The target is a DUF3606 domain-containing protein from a Chloroflexota bacterium.

Target sequence: MTTRHVWCPPGQEPSKLPPVRIGEAWYDADVCAEIQRLIDEHDARDDGLTEDRYFVLECGQTPHEAIEATGLNDQEIVEQFGMDRDQLAASLGLPSREELTIFNHLRAARHALRGPVD

Starting minibinder sequence: SRRVYLFRVPKRLARHIFRYARKFAALLANGKPISIEVERKGNRIIMTFTSKDPELVRKPSEIAVRFMLGLNPRITVERLQ

Modelled complex:
Amino acid sequence: MTTRHVWCPPGQEPSKLPPVRIGEAWYDADVCAEIQRLIDEHDARDDGLTEDRYFVLECGQTPHEAIEATGLNDQEIVEQFGMDRDQLAASLGLPSREELTIFNHLRAARHALRGPVD
Amino acid sequence: SRRVYLFRVPKRLARHIFRYARKFAALLANGKPISIEVERKGNRIIMTFTSKDPELVRKPSEIAVRFMLGLNPRITVERLQ
């Protein structure tokens, strides 16, 4: 029996379904299904709004990296926004690195079906 | 007092960058005597910072510029005012 670490968002109840392996890491099945659903919904609508949360992927930024680009230290963040760094990251609605990993994996399969996109 | 910045962004990312720019601007302006207006025309995003006190415009505008430049390496900025 192999013990493995399955990534699941904080506060979310883990799926009872088998986790999804991407590379060397394992991801919660319900999270992967939801991200797949969002991609499918976006493709069906072709309006761009469903992808807003994840499209920053092409910018290469996690929420914390985007905040780091401002140059603000922790004290300045509290002064400017009235919240700590983690709260600000959550308020921006940018995807986590793990969510980006899932999204990139699922989009790569879709791009292969559509042909190359630059 | 007033600062106006023009950001040029990649065409295919413009709508997405615009939405995050508005969200950041709203978080930054909340509870402060500063108005931050964000508008987009195609691949150009214009941010306007306005306050009665020029000292209250400088720091928020510099924070917002760094945020925008950090979103994508192809974004450029020009101060218009």
């Amino acid at each position: 029996m192999t013990t493995r670490h399955v990534w699941c968002p904080p506060g979310q109840e883990p799926s009872k379904l088998p986790p999804v392996r991407i590379g060397e890491a394992w991801y919660d099945a319900d999270v992967c299904a939801e991200i797949q659903r969002l991609i499918d919904e976006h493709d069906a609508r072709d309006d761009g709004l469903t992808e807003d949360r994840y499209f920053v992927l092409e910018c290469g930024q996690t929420p914390h990296e985007a905040i780091e680009a401002t140059g603000l230290n922790d004290q300045e963040i509290v002064e400017q926004f009235g919240m700590d760094r983690d709260q600000l990251a959550a308020s921006l609605g940018l995807p986590s690195r793990e969510e980006l990993t899932i999204f990139n994996h699922l989009r790569a399969a879709r791009h292969a079906l559509r042909g190359p996109v630059d | 007092s007033r600062r106006v910045y023009l950001f040029r962004v990649p065409k295919r990312l413009a709508r997405h960058i615009f939405r995050y720019a508005r969200k950041f601007a709203a978080l930054l302006a909340n509870g402060k005597p500063i108005s931050i207006e964000v508008e987009r025309k195609g691949n150009r995003i214009i941010m306007t910072f306005t306050s009665k006190d020029p000292e209250l415009v400088r720091k928020p505008s510099e924070i917002a510029v760094r945020f925008m430049l950090g979103l994508n390496p192809r974004i450029t900025v020009e101060r218009l005012q």

All structures and binding outcomes here are computer predictions, not measurements.

Is the version with Leu27 to Phe and Ile63 to Val a better binder than the starting design? No, they are predicted to be on par. The larger ring keeps the target's Phe81 and Ser91 and adds Met83, Leu88 and Leu92, while the shorter valine loses target Gln80. The effects may cancel, or both may be small. The starting design remains the parent, which is replaced only when a round improves on it.

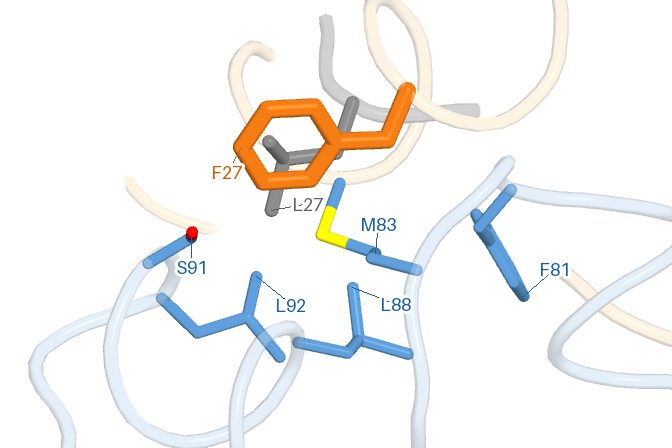
Leu27 to Phe, with the old side chain in gray, the new one in orange, and target Phe81, Met83, Leu88, Ser91 and Leu92 in blue. Only one of the repeated predictions is pictured each time, with dashes for its possible hydrogen bonds; a bond that most other predictions lack is treated as absent in the text.

Are Lys23 to Met and Phe67 to Ile together positive, negative or null for affinity? Negative, by prediction. In the parent, both residues touch target Leu92, and Phe67 also lies against Ala66 and Thr70. The variant cannot be placed reliably. Losing the ring may leave that nonpolar patch poorly covered, but either substitution could be responsible.

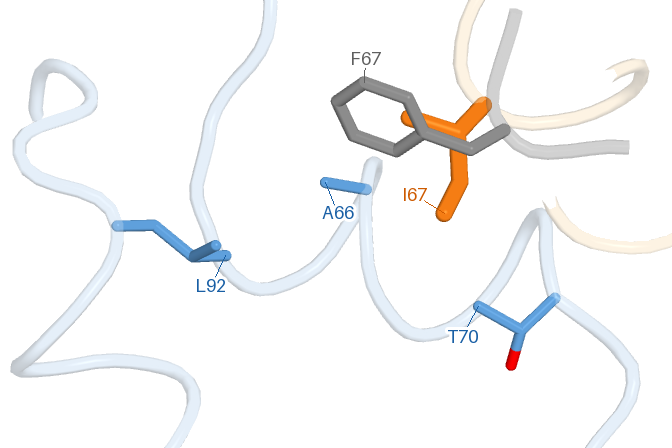
Phe67 to Ile, with target Ala66, Thr70 and Leu92.

Any binding benefit from Asn72 to Leu? No predicted benefit, and no harm. In this binder loop, leucine settles against target Cys59, which asparagine only grazes. However, binder Arg12 loses its salt bridge to target Glu58 and binder Phe67 leaves target Thr70, perhaps offsetting the gain.

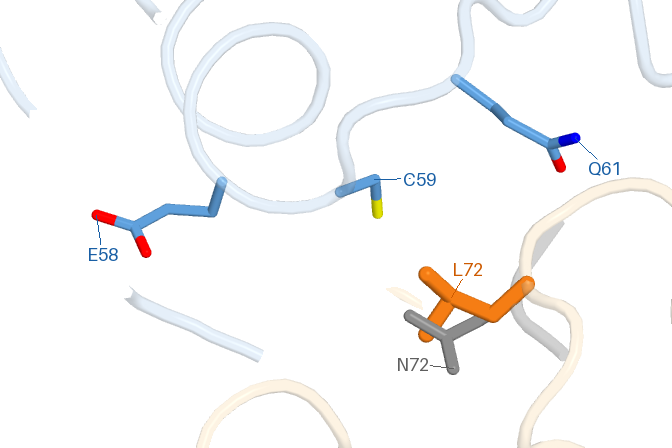
Asn72 to Leu, with target Glu58, Cys59 and Gln61.

What do Tyr20 to Lys and Phe24 to Lys do to affinity? They lower it sharply in the prediction. On the parent's first helix, Tyr20 hydrogen-bonds to the backbone of target Asp52 and touches Leu94, while Phe24 covers target Phe81 and Leu92. No dependable pose emerges with the lysines, probably because flexible, charged side chains are poor replacements for rings on a greasy surface.

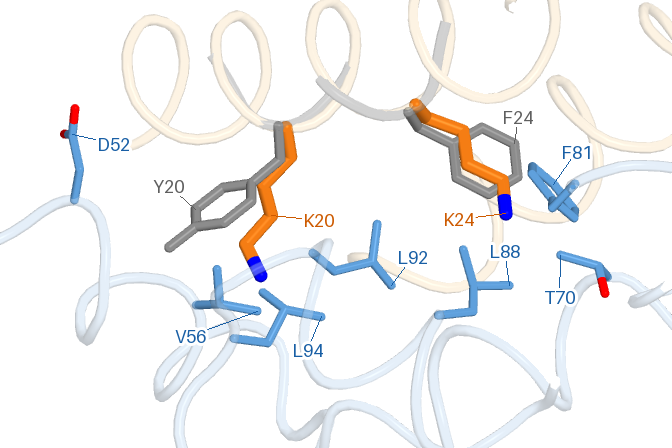
Tyr20 to Lys and Phe24 to Lys, laid onto the parent's pose, with target residues including Asp52, Phe81, Leu92 and Leu94.

Do Phe67 to Trp, Leu71 to Gln and Asn72 to Gln make the binder stick better? No, modelled binding stays roughly level. Tryptophan keeps target Ala66 and Thr70 but loses Leu92, suggesting that another aromatic ring is acceptable here. Both glutamines, like the residues they replace, only skim the target around Cys59.

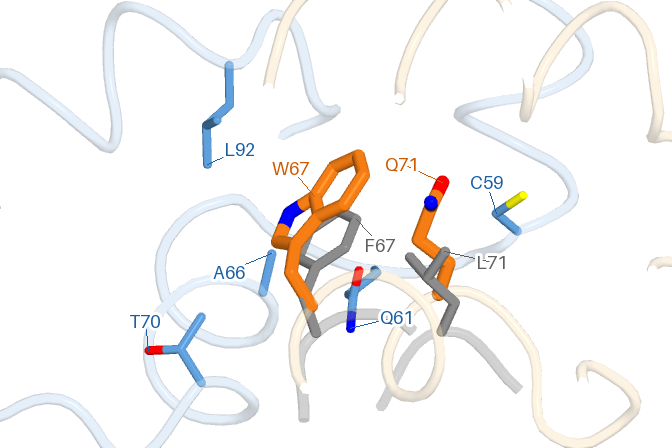
Phe67 to Trp and Leu71 to Gln, with target Cys59, Gln61, Ala66, Thr70 and Leu92.

Is the version with Lys11 to Glu, His16 to Tyr and Arg66 to Lys a better binder than the parent? Yes, it is predicted to be better, and all three substitutions carry forward. Binder position 16 stays against target Phe55, but its hydrogen bond moves from Asp52 to His42, which the tyrosine also leans on. Lys66 touches target Thr70 without arginine's bond to its backbone, and position 11 has no stable contact either way. No single substitution can be credited.

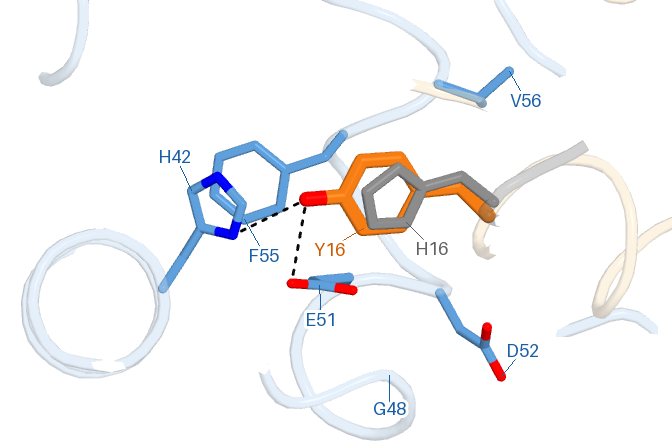
His16 to Tyr, with target residues including His42, Asp52 and Phe55.

How do Lys32 to Arg and Gly70 to Asn rate for affinity? Null, most likely, as computed. In a binder loop, Arg32 rests on target Gln80 but lacks lysine's hydrogen bond to its backbone. On the second helix, Asn70 adds a backbone hydrogen bond with target Gln61 and touches Ala69, so one bond may make up for the other.

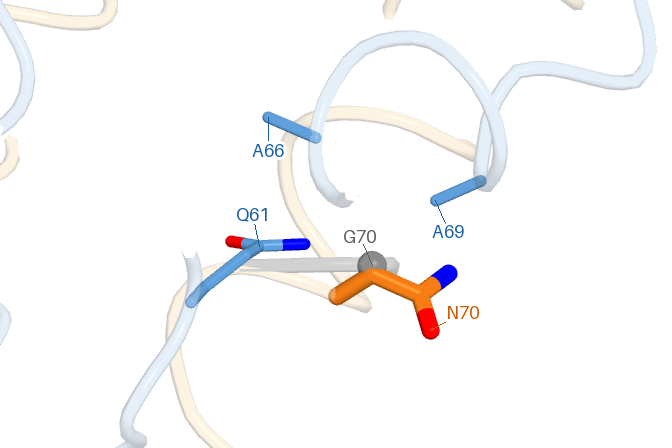
Gly70 to Asn, with target Gln61, Ala66 and Ala69.

Is there any benefit from Phe67 to Tyr? Neither benefit nor harm is predicted. The ring stays on target Ala66 but leaves Leu92, and binder Lys23 also loses its contacts with that leucine. An added hydroxyl seems tolerable, though the contacts do not explain why these losses cost so little.

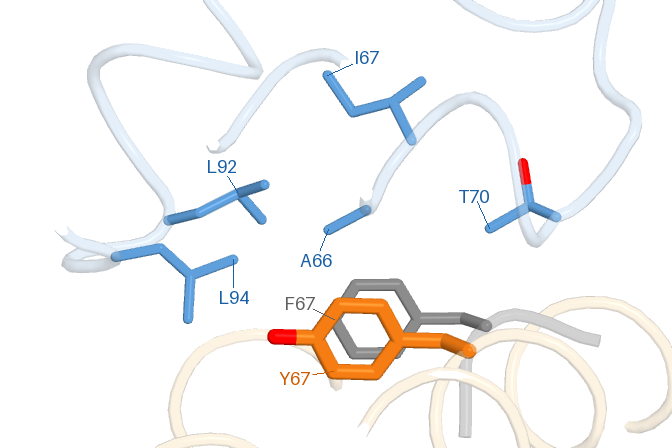
Phe67 to Tyr, with target residues including Ala66, Thr70 and Leu92.

What happens to affinity with Arg12 to His and Lys66 to His? Nothing meaningful; computed affinity holds steady. Binder position 12 exchanges its salt bridge with target Glu58 for contact with Phe55, plausibly an even trade. His66 sits against target Thr70, as lysine does.

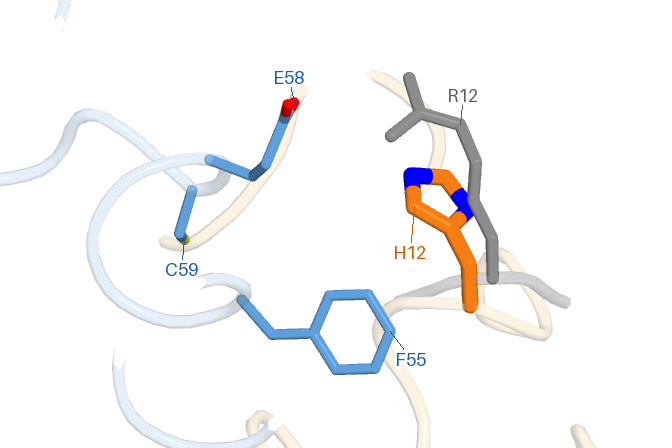
Arg12 to His, with target Phe55, Glu58 and Cys59.

Does the binder hold on better with Tyr16 to Leu, Lys59 to Leu and Ile63 to Leu? No, predicted binding is far worse, and the variant has no reliable pose. Leucine cannot reproduce Tyr16's hydrogen bond to target His42. The other substitutions remove a positive charge near target Glu76 and reshape the side chain that fits against target Thr70, Leu72 and Gln80. Any of these could contribute.

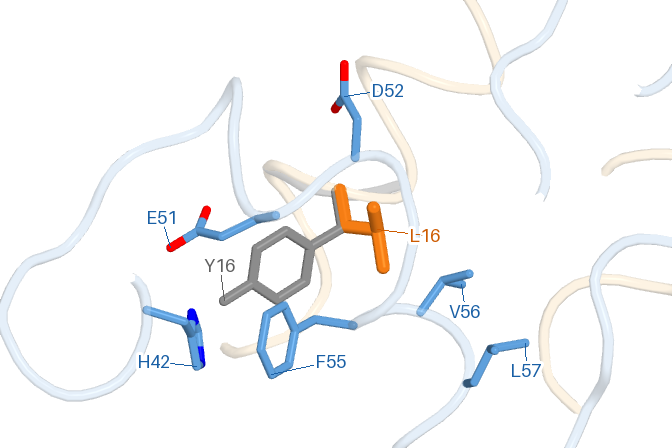
Tyr16 to Leu, laid onto the parent's pose, with target residues including His42, Asp52 and Phe55.

Any gain in binding from Lys66 to Phe? No gain is expected, and no harm. The ring touches only target Thr70, as lysine does, while binder Lys23 loses a hydrogen bond to the backbone of target Leu92. With histidine also tolerated, position 66 seems not to need a charge.

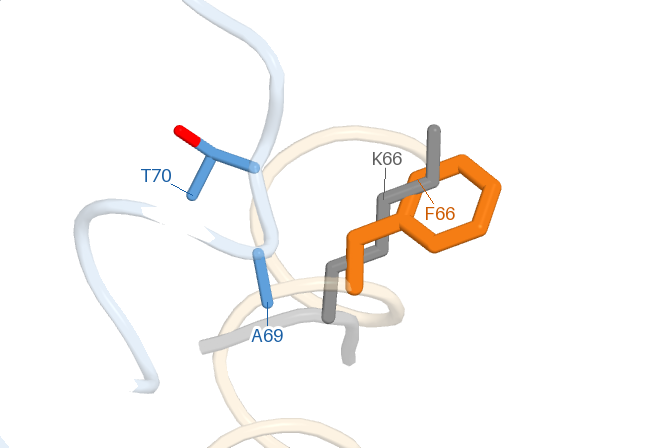
Lys66 to Phe, with target Ala69 and Thr70.

Are Tyr16 to His and Arg74 to Ser positive, negative or null? The prediction is null. Histidine gives up target His42 but keeps Phe55 and hydrogen-bonds to Asp52 and the Thr50 backbone. Binder position 74, in a loop, has no lasting contact before or after. Either polar ring appears to serve at 16, so tyrosine may not explain the earlier gain.

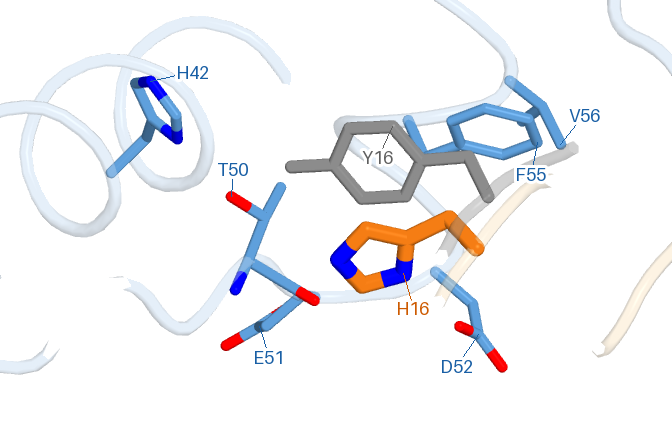
Tyr16 to His, with target residues including His42, Thr50, Asp52 and Phe55.

What does Phe24 to Tyr do to affinity? It raises predicted affinity, and this variant becomes the parent. Tyr24 keeps target Leu92 but leaves Phe81, and the binder shifts. Its Phe67 now reaches target Thr70 and Phe81, while its Ile63 leaves Thr70 and its Lys23 loses the bond to the Leu92 backbone. The added hydroxyl is the only change, and it may help by reseating the binder, since it shows no hydrogen bond to the target.

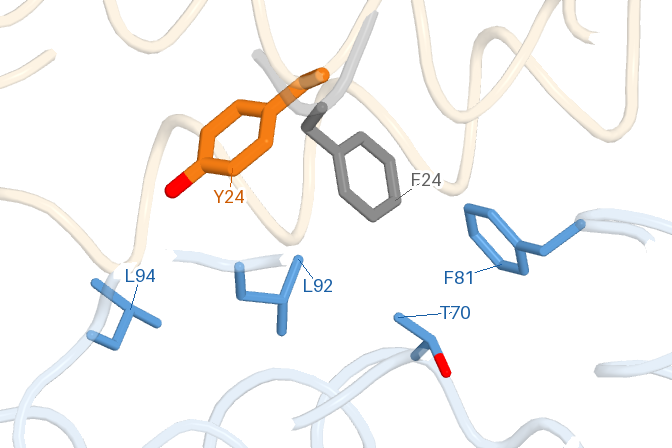
Phe24 to Tyr, with target Thr70, Phe81, Leu92 and Leu94.

Do Arg15 to Phe and Lys59 to Tyr make the binder stick better? No, they make modelled binding much worse. In the parent, Arg15 lies against target Leu49 and Lys59 forms a salt bridge with target Glu76. Phe15 finds no steady partner, and Tyr59 merely brushes target Leu72, Glu76 and Gln80. The lost charge pair is a plausible cause, though this round does not isolate it.

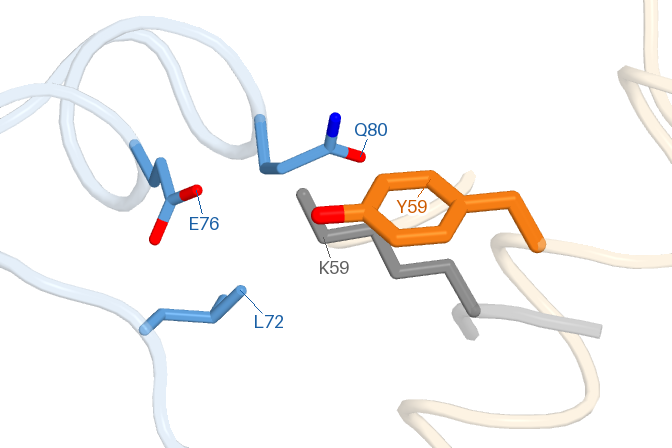
Lys59 to Tyr, with target Leu72, Glu76 and Gln80.

Is the Ala26 to Glu version a better binder than the parent? No, it is predicted to be poorer. Neither residue at this first-helix position makes stable contact with the target, so the effect is probably indirect. Binder Phe67 loses target Thr70 and Phe81, while binder Tyr24 returns to Phe81 and Ile63 to Thr70. This appears to undo the rearrangement that comes with Tyr24.

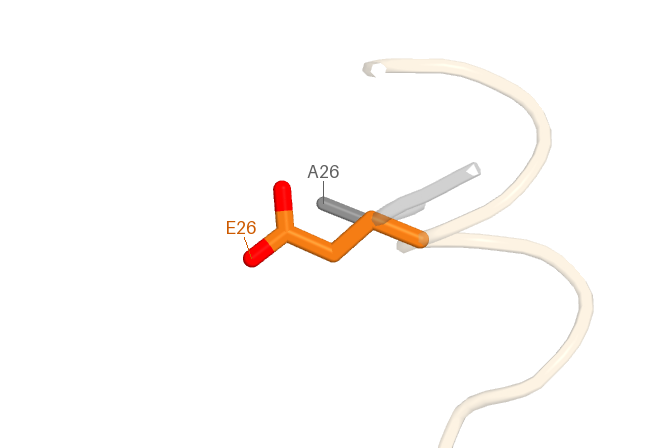
Ala26 to Glu, with no target residue near enough to draw.

How do Tyr16 to His and Leu69 to Lys rate for affinity? Positive, by prediction, and both are kept. In this parent, Tyr16 hydrogen-bonds to the backbone of target Thr50 and touches Phe55. Histidine does both and adds a bond to target Asp52. Binder position 69 has no steady contact as leucine or lysine. The extra bond may help, but the earlier round restoring histidine shows no gain, so Lys69 or the shifted pose may also matter.

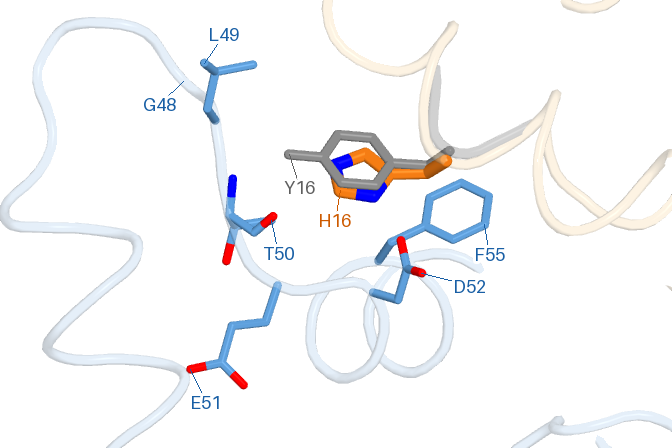
Tyr16 to His, with target residues including Thr50, Asp52 and Phe55.

Any binding benefit from Arg12 to Tyr and Ile63 to Ser? None; the pair is a large predicted liability, and the parent stays. Tyr12 hardly reaches target Glu58 and cannot form arginine's salt bridge. Ser63 still touches target Leu72 and hydrogen-bonds to Gln80, but offers much less nonpolar surface. Binder Tyr24, Phe67 and Leu71 also lose target Leu92, Phe81 and Phe55, respectively. Since histidine at 12 is tolerated without the bridge, serine may be the greater problem, though neither substitution is tested alone.

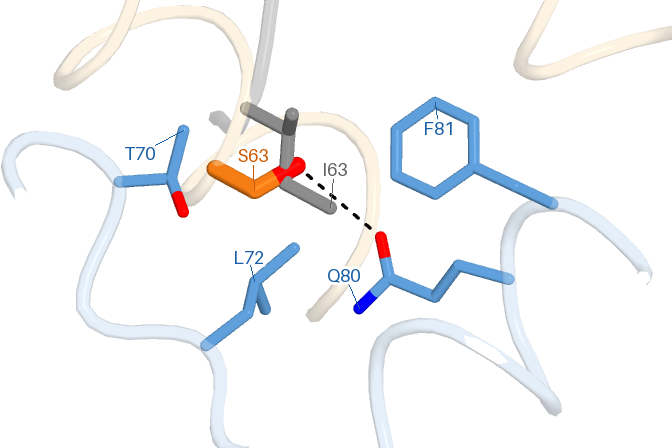
Ile63 to Ser, with target Thr70, Leu72, Gln80 and Phe81.

Which design is best overall? It carries Lys11 to Glu, Phe24 to Tyr, Arg66 to Lys and Leu69 to Lys, with His16 restored. It is predicted to bind far better than the start, with a confidently modelled interface.

Final sequence: SRRVYLFRVPERLARHIFRYARKYAALLANGKPISIEVERKGNRIIMTFTSKDPELVRKPSEIAVKFMKGLNPRITVERLQ

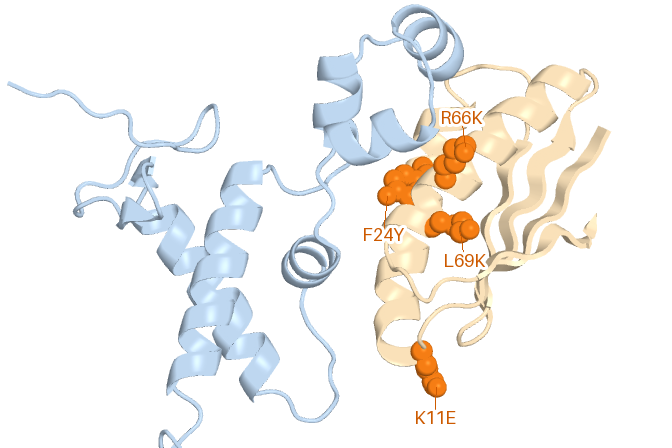
The whole final complex, with the target in pale blue, the binder in pale orange, and side chains that differ from the start as orange spheres.

What does this target want from a binder? The predictions favor aromatic rings at binder positions 20, 24 and 67, particularly tyrosine at 24, supported by nonpolar side chains at 27, 28 and 63. Together these cover the target's Phe55, Thr70, Leu72, Phe81 and Leu92. They also favor a hydrogen-bonding ring at binder position 16, beside target Phe55. Around this core, binder Arg12, Arg19 and Lys59 pair with target Glu58, Asp52 and Glu76, although histidine is tolerated at 12 and position 19 is untested.

Binder positions 66 and 72 accept varied side chains, and extra contact alone does not ensure a predicted gain. The predictions argue against glutamate at 26. With less certainty, because those substitutions come in groups, they also disfavor lysines at 20 and 24, aliphatic replacements for the rings at 16 and 67, serine at 63, and removing the charge at 59.